# Shaping a minibinder against a TetR/AcrR family regulator

A helical phenylalanine, with aspartates close by, gives this site on a TetR/AcrR family transcriptional regulator its character: a greasy patch with a charged rim. The binder is a 71-residue minibinder built from β-strands.

Target sequence: MASSIPKSISADSAGNDEPANRRSRLKSDRRSQLLTAAERLFAQGGYPAVRLEDIGAAAGVSGPAIYRHFAGKEALLVELLVGISTRLLAGARAVEASGRSPQEVLDGLVDFHLDFALGEPDLIRIQDRDLAHLPAAAQRQVRSAQRQYVEVWVSVLCALRPGLAEADARLMAHAAFGLLNSTPHSVKPSGAKSAGPERSRAVLRAMTISALGAVGI

Starting binder: MRRRRYEVTVEHNPTTRFYRATVRDEDGRQVAKLLFDERGRNLLSSRVSFDEEERSYEVELDDGVVTVRLR

Folding the sequences together gives this model.
């Protein structure tokens, strides 16, 4: 049974650097390694340019061994994009269910979206560029999850302002996504050290909440 | 490279009820982030594997693995 509430959370340094330990773990470990490599390579080079053997090499998995986990690079793309769209929708619905007021739900949705936008820049890039490479059924699944995610935001915005038209709320939601997603595409400081994630979070959060509130009552 | 030290900070957001674990290296740089719910369910990252027996996430880094244990 999964624990309903963690009592504490801790982390250890990298485990053993013995390769056998890593290979003797559950089958899910190898799937995660392949998905991690695929995510990075698809984000860097685009889906069409990446070869399955490049993914295997990056993950430390032989070519034949890849096929024990995935039928090909299309299956990897499907799992990445269906997975993140499903998890985003589930997270948004959890925020909606846990909020005690529409304002608390909106604040939580902004925080949750920022966790995605700042934490998963590679997935955002793949989603923006490579969605069309999915099989039709997977494309429908991703687009359906994306529409439902938008509708969670629309519902909250309309609850905050009962006279707000859904079309306007939808425009507001998409504008918020544009603002919140802007940092992965912004100008990088020359020679920069990364001082920015928490500052970027604070700025984007404040701008977004203020902008949504400024639409008036 | 078993001698590397990582620091983990965990923040609970009472509005979302989600936990965010940030893993930093010895220079203070963020090398990993995890977002999970009150049941330990991974919400965003594809860079992790979960060990149900140990109730832990293994997070792939460029040159190693960090284990994040849920207790």
């Amino acid at each position: 049974m999964a624990s309903s509430i963690p009592k504490s959370i801790s982390a250890d340094s990298a485990g053993n650097d013995e390769p056998a330990n890593r290979r003797s773990r559950l089958k899910s470990d190898r799937r995660s390694q392949l998905l991690t490599a695929a995510e990075r390579l698809f984000a860097q080079g685009g889906y069409p340019a990446v070869r399955l053997e490049d993914i295997g090499a990056a993950a430390g998995v032989s070519g034949p061994a890849i096929y024990r986990h995935f039928a090909g690079k299309e299956a990897l793309l499907v799992e990445l994009l269906v997975g993140i769209s499903t998890r985003l929708l589930a997270g948004a619905r959890a925020v909606e269910a846990s909020g005690r007021s529409p304002q608390e739900v909106l604040d939580g949705l902004v925080d949750f979206h920022l966790d995605f936008a700042l934490g998963e820049p590679d997935l955002i890039r793949i989603q923006d560029r490579d969605l069309a490479h999915l099989p039709a059924a997977a494309q429908r699944q991703v687009r359906s999850a994306q529409r439902q995610y938008v509708e969670v935001w629309v519902s909250v915005l309309c609850a905050l302002r009962p006279g707000l038209a859904e079309a306007d709320a939808r425009l507001m939601a998409h504008a918020a996504f544009g603002l919140l997603n802007s940092t992965p595409h912004s100008v990088k400081p020359s020679g920069a050290k990364s001082a920015g994630p928490e500052r970027s979070r604070a700025v984007l959060r404040a701008m977004t909440i203020s902008a949504l509130g400024a639409v008036g009552i | 490279m078993r001698r590397r030290r990582y620091e983990v900070t965990v923040e609970h957001n009472p509005t979302t009820r989600f936990y965010r674990a940030t893993v930093r290296d010895e220079d203070g740089r963020q090398v990993a982030k995890l977002l999970f719910d009150e049941r330990g369910r991974n919400l965003l990252s594809s860079r992790v594997s979960f060990d149900e027996e140990e109730r832990s996430y293994e997070v792939e880094l460029d040159d190693g693995v960090v284990t994040v244990r849920l207790r």

All structures and outcomes here are computed, and none has been confirmed by experiment.

That phenylalanine, target F112, meets binder F18, L35 and L44. Binder residues 46 to 49 follow the target helix spanning D29 to R40, while the binder's sixth strand pairs with the target's N-terminal strand. Each step makes one mutation in the template, meaning the best design so far.

## The charged rim and the flanks of the site

Step 1 makes K33→M in the binder's third strand, where lysine lies near the like charge of target R201. Compared with the starting template, it produces much tighter predicted binding and is carried forward. Methionine rests against target G119, and elsewhere binder D62 gains a salt bridge to target R40, although the backbone hydrogen bonds of binder T15 and E38 are lost. A neutral chain probably relieves repulsion while keeping enough reach to pack.

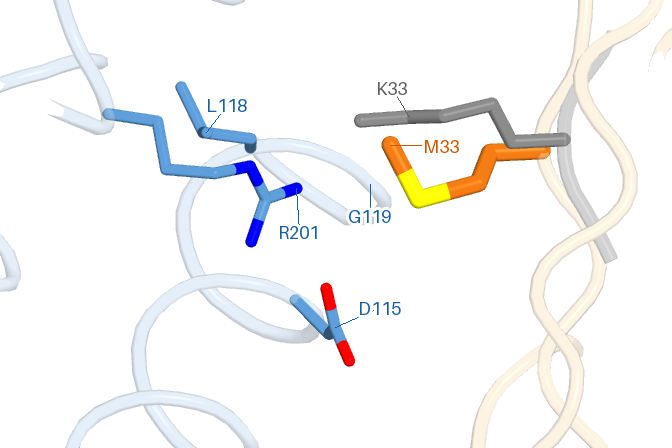
Binder K33→M, with the old side chain in gray, the new one in orange, and target D115, L118, G119 and R201 in blue. These views use one predicted model apiece and draw its polar contacts as dashes; the description keeps to bonds found in a majority of the models.

Step 2 tries Y19→I in the binder's second strand, replacing a ring that lies against target P6 and I9. The variant is expected to lose affinity, so tyrosine stays. Isoleucine reaches the same residues, which suggests that a branched chain covers them less well than a flat ring.

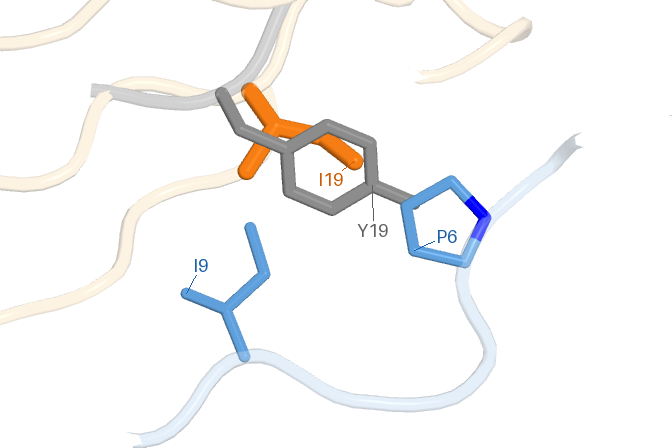
Binder Y19→I beside target P6 and I9.

Step 3 applies R47→S to a binder loop residue that leans on target T36 and E39. This makes modelled binding much weaker, and the template is unchanged. The variant cannot be placed reliably. Serine plausibly lacks both the length to cover T36 and the charge to complement E39.

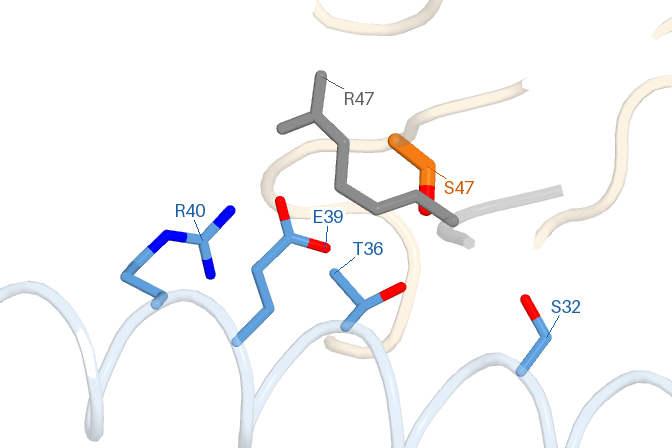
Binder R47→S overlaid on the template's pose, with target S32, T36, E39 and R40.

Step 4 introduces Q30→F in a binder loop that grazes target L118. The predicted interface becomes neither stronger nor weaker, and glutamine remains. The ring only skims target L118, G119 and P197, apparently burying too little surface to matter.

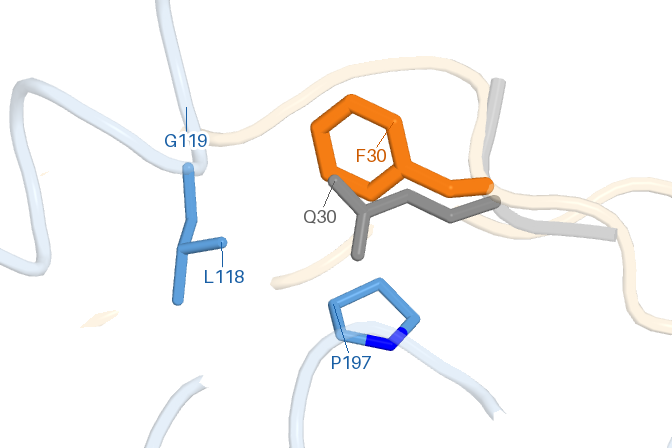
Binder Q30→F near target L118, G119 and P197.

Step 5 makes R17→S in the binder's second strand, where arginine touches target S98 and sits near target R100. Relative to the template, it produces looser computed binding and is dropped. Serine holds no lasting contact, so the lost packing may outweigh any relief from neighboring positive charges.

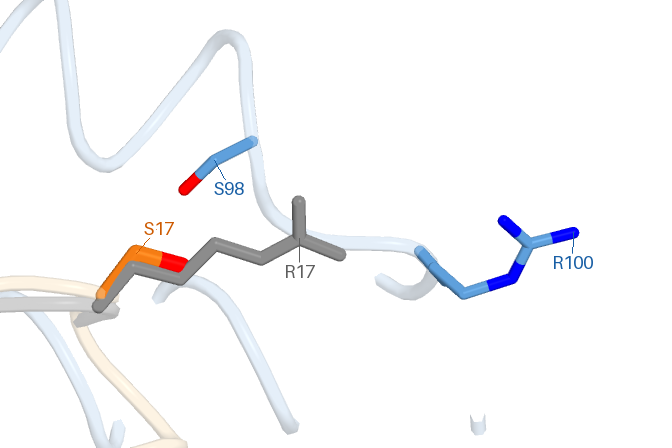
Binder R17→S with target S98 and R100.

## The N-terminal strand and the polar helix

Step 6 tries L70→K in the binder's sixth strand, where leucine packs against target I9. The variant is predicted to lose a great deal of affinity, so leucine stays. No dependable bound arrangement emerges. A charge beside the nonpolar I9 would be costly to bury and could unsettle the strand pairing.

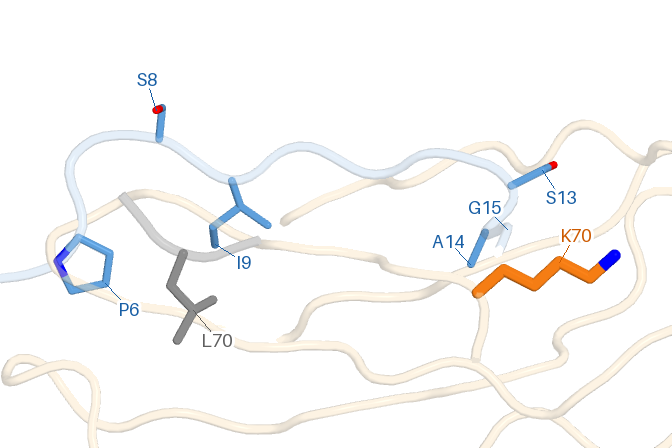
Binder L70→K overlaid on the template's pose, near target P6, S8 and I9.

Step 7 introduces E60→F in the binder's fifth strand, where glutamate contacts target Q33 and T36. It makes predicted binding stronger and joins the template. The ring keeps those partners and adds target D29 and S32, while binder R17 slips off target S98 and binder Y19 off target P6. Even a polar helix offers carbon atoms to pack against, and removing an acid near D29 may also help.

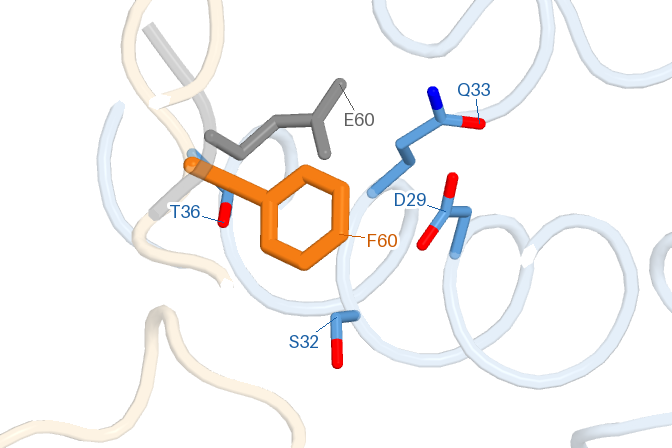
Binder E60→F with target D29, S32, Q33 and T36.

Step 8 makes R47→Q, replacing the binder arginine that now rests on target T36. Under this mutation the modelled interface becomes much weaker, and arginine is retained. The binder adopts a different pose, with glutamine just brushing target T36 and R40. A fairly long polar chain seems unable to replace arginine's reach or charge.

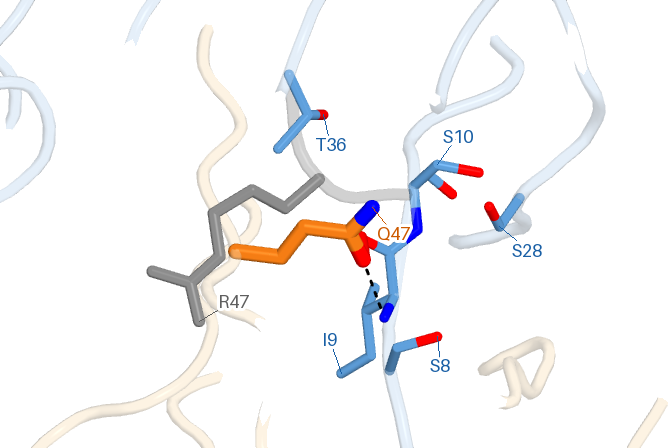
Binder R47→Q, with the template overlaid on the new pose, near target S8, I9, S10, S28 and T36.

Step 9 tries Y19→F at the binder tyrosine, which touches target I5 in this template. It produces roughly equivalent predicted binding and is not adopted. Phenylalanine lies against target P6 and I9. Taken with the isoleucine variant, this suggests that the ring matters and the hydroxyl is dispensable.

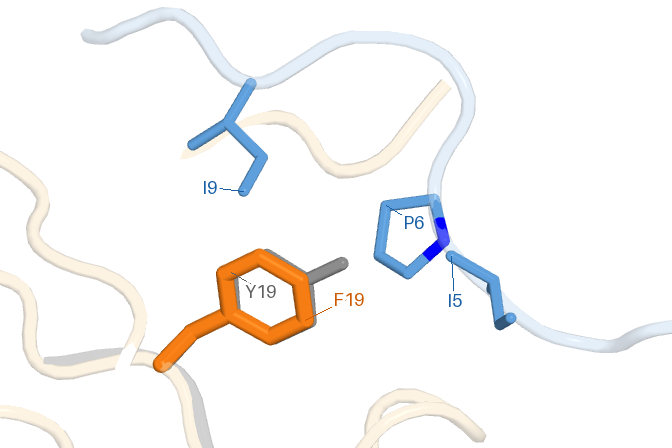
Binder Y19→F beside target P6 and I9.

Step 10 applies S49→G in the binder's fourth strand, where serine lightly contacts target S28, D29 and S32. The variant is expected to lose affinity sharply and is set aside. The binder sits differently, leaving glycine at the fringe of target T36 and R40. Glycine's flexibility may loosen the strand, a cost that serine's faint contacts would not reveal.

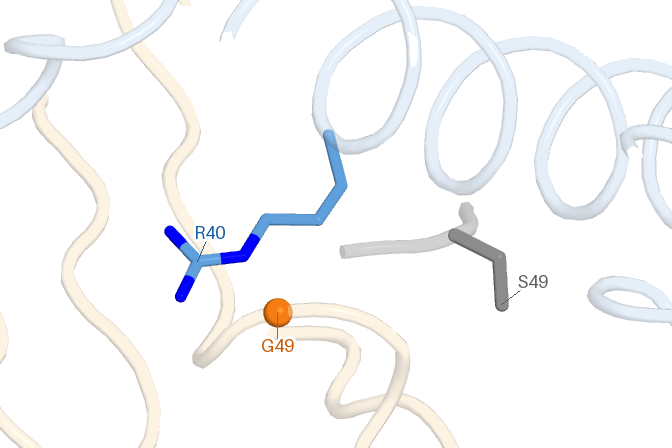
Binder S49→G, with the template overlaid on the new pose, near target R40.

Step 11 makes R47→G, removing the binder side chain that lies on target T36. This makes computed binding far weaker, so the template stands. No pose can be trusted for the variant. Serine, glutamine and glycine together point to a need for length, positive charge or both.

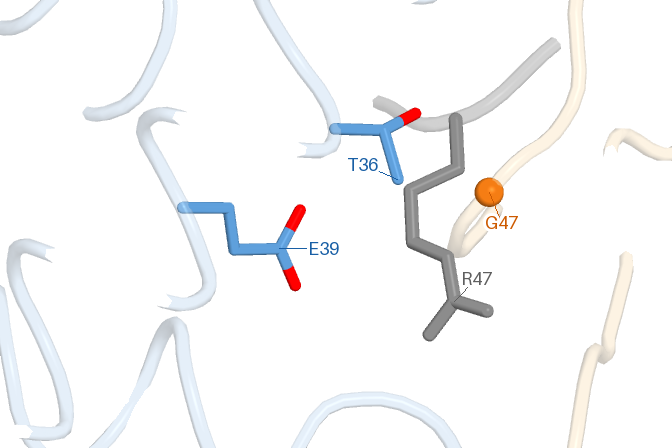
Binder R47→G overlaid on the template's pose, with target T36 and E39.

## In and around the hydrophobic patch

Step 12 introduces F36→L in the binder's third strand, where phenylalanine currently has no consistent target partner. The interface is predicted to become stronger, and leucine enters the template. It only grazes target I9, but binder Q30 gains a hydrogen bond to the backbone of target L118, and binder L44 reaches target I84. Other contacts fade, including binder F18 with target G91. The smaller side chain may let the sheet settle differently, though its own contacts do not explain the gain.

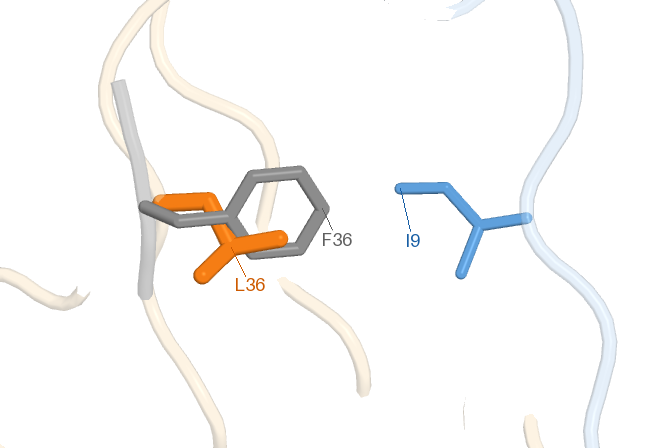
Binder F36→L near target I9.

Step 13 tries L44→K in a binder loop. This leucine nestles among target I84, L88, F112, F116 and E120, with a backbone hydrogen bond to target R87. Compared with the template, lysine produces far looser predicted binding and is rejected. The variant has no well-defined placement, probably because a mostly nonpolar pocket cannot compensate for burying a charge.

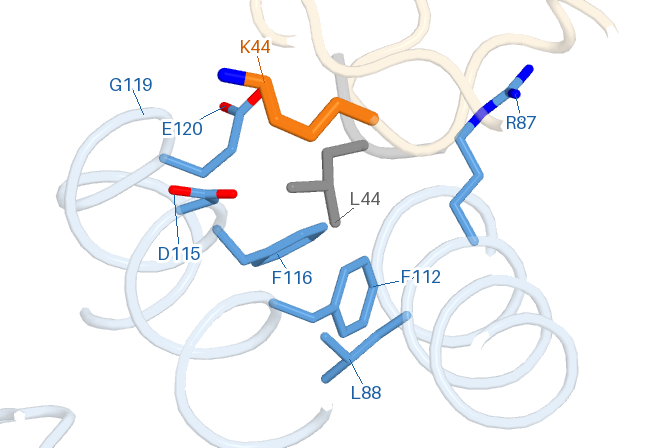
Binder L44→K overlaid on the template's pose, among target R87, L88, F112, F116 and E120.

## The edges of the interface

Step 14 makes R4→Y near the binder's N-terminus, where arginine just reaches target G15. The variant is expected to lose much of its affinity, so arginine stays. The pose shifts and binder T15 meets target E104, but tyrosine finds no steady partner. These contacts do not account for so large a loss.

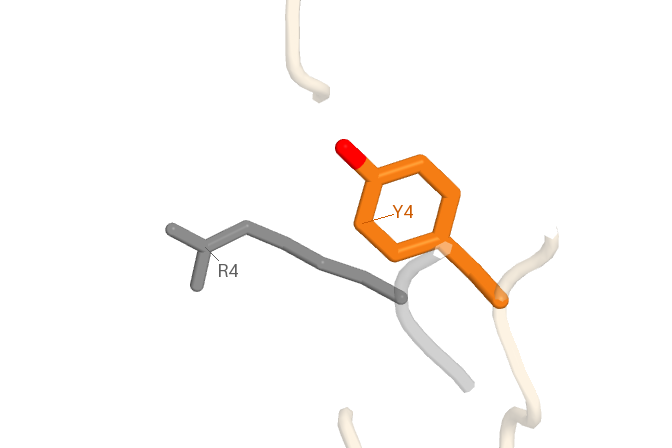
Binder R4→Y, with the template overlaid on the new pose and no target residue close enough to draw.

Step 15 applies R55→L in the binder's fifth strand, where arginine brushes target S4. It makes modelled binding much weaker and is discarded. The bound position becomes uncertain, and the faint original contact offers little explanation. Arginine might instead support the binder's own fold or charge balance.

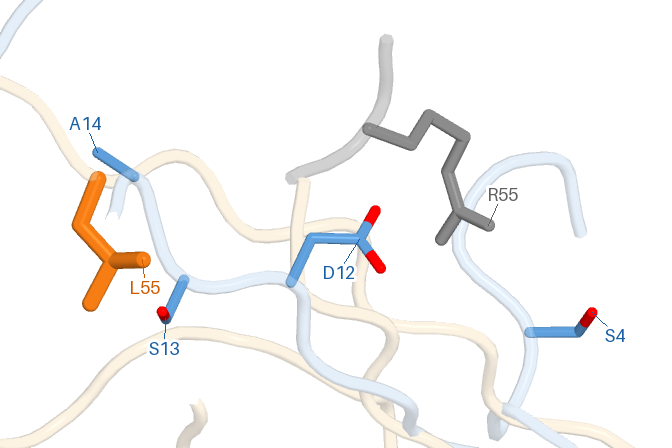
Binder R55→L overlaid on the template's pose, with target S4, D12, S13 and A14.

Step 16 introduces R17→H, where the binder arginine now hydrogen-bonds to the backbone of target S98, near target R100. The computed interface becomes neither stronger nor weaker, and the template keeps arginine. Histidine lightly touches S98. It may trade the hydrogen bond for less repulsion while preserving bulk that serine lacked.

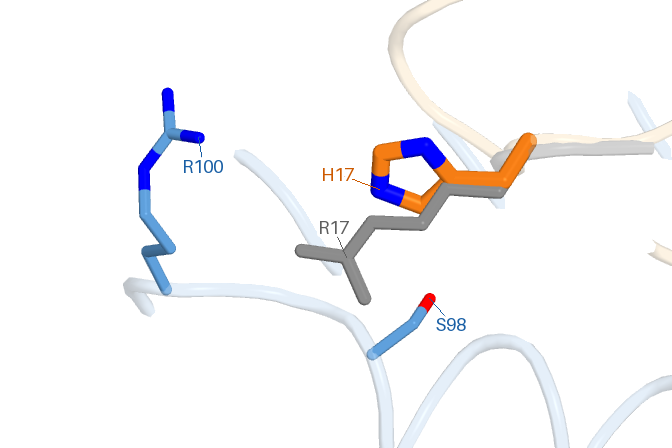
Binder R17→H with target S98 and R100.

Step 17 tries Y6→R in a binder loop that skims target S13. It produces about the same predicted binding as the template, so tyrosine remains. Arginine grazes target S13, A14 and G15, and binder R47 gains a salt bridge to target D122 without a net benefit. Position 6 is probably exposed enough to accept either residue.

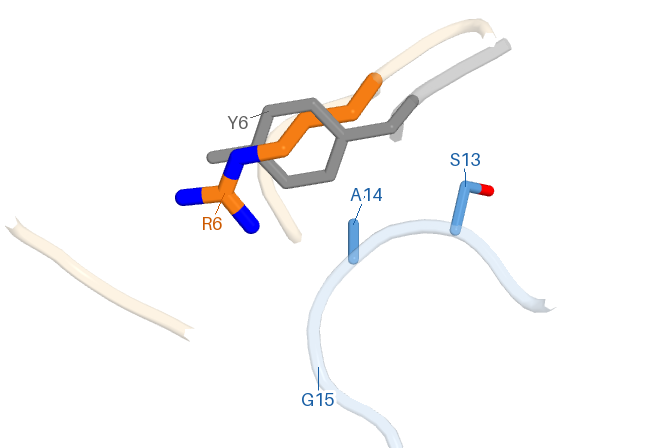
Binder Y6→R near target S13, A14 and G15.

## The interface as a whole

The best design carries K33→M, E60→F and F36→L. It is predicted to bind far better than the start, with a confidently modelled interface.

Best binder: MRRRRYEVTVEHNPTTRFYRATVRDEDGRQVAMLLLDERGRNLLSSRVSFDEEERSYEVFLDDGVVTVRLR

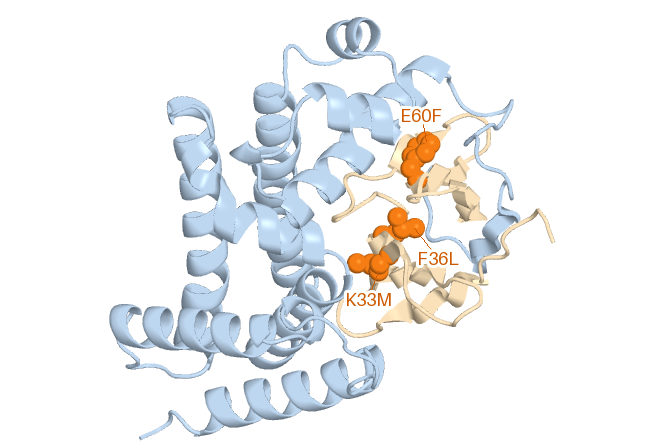
The whole complex, with the target in pale blue, the binder in pale orange, and binder M33, L36 and F60 as orange spheres.

The predictions favor a binder that holds three surfaces. Around target F112, they favor nonpolar packing from binder F18, L35 and especially L44, with neutral methionine at binder position 33 on the rim. Along the polar helix, they favor binder arginine at 47 over target T36 and E39, serine at 49 beside target D29, and phenylalanine at 60. At the target's N-terminal strand, they favor backbone pairing, with target I9 covered by binder L70 and an aromatic ring at 19, and with leucine preferred to phenylalanine at 36.

In the binder, the predictions argue against lysine at 33, 44 or 70, shorter neutral residues at 47, glycine at 49, serine at 17 and isoleucine at 19. Positions 6 and 30 tolerate the replacements tried. Sparse contact does not guarantee that freedom, however: binder R4 and R55 hardly meet the target, yet the predictions strongly favor keeping them.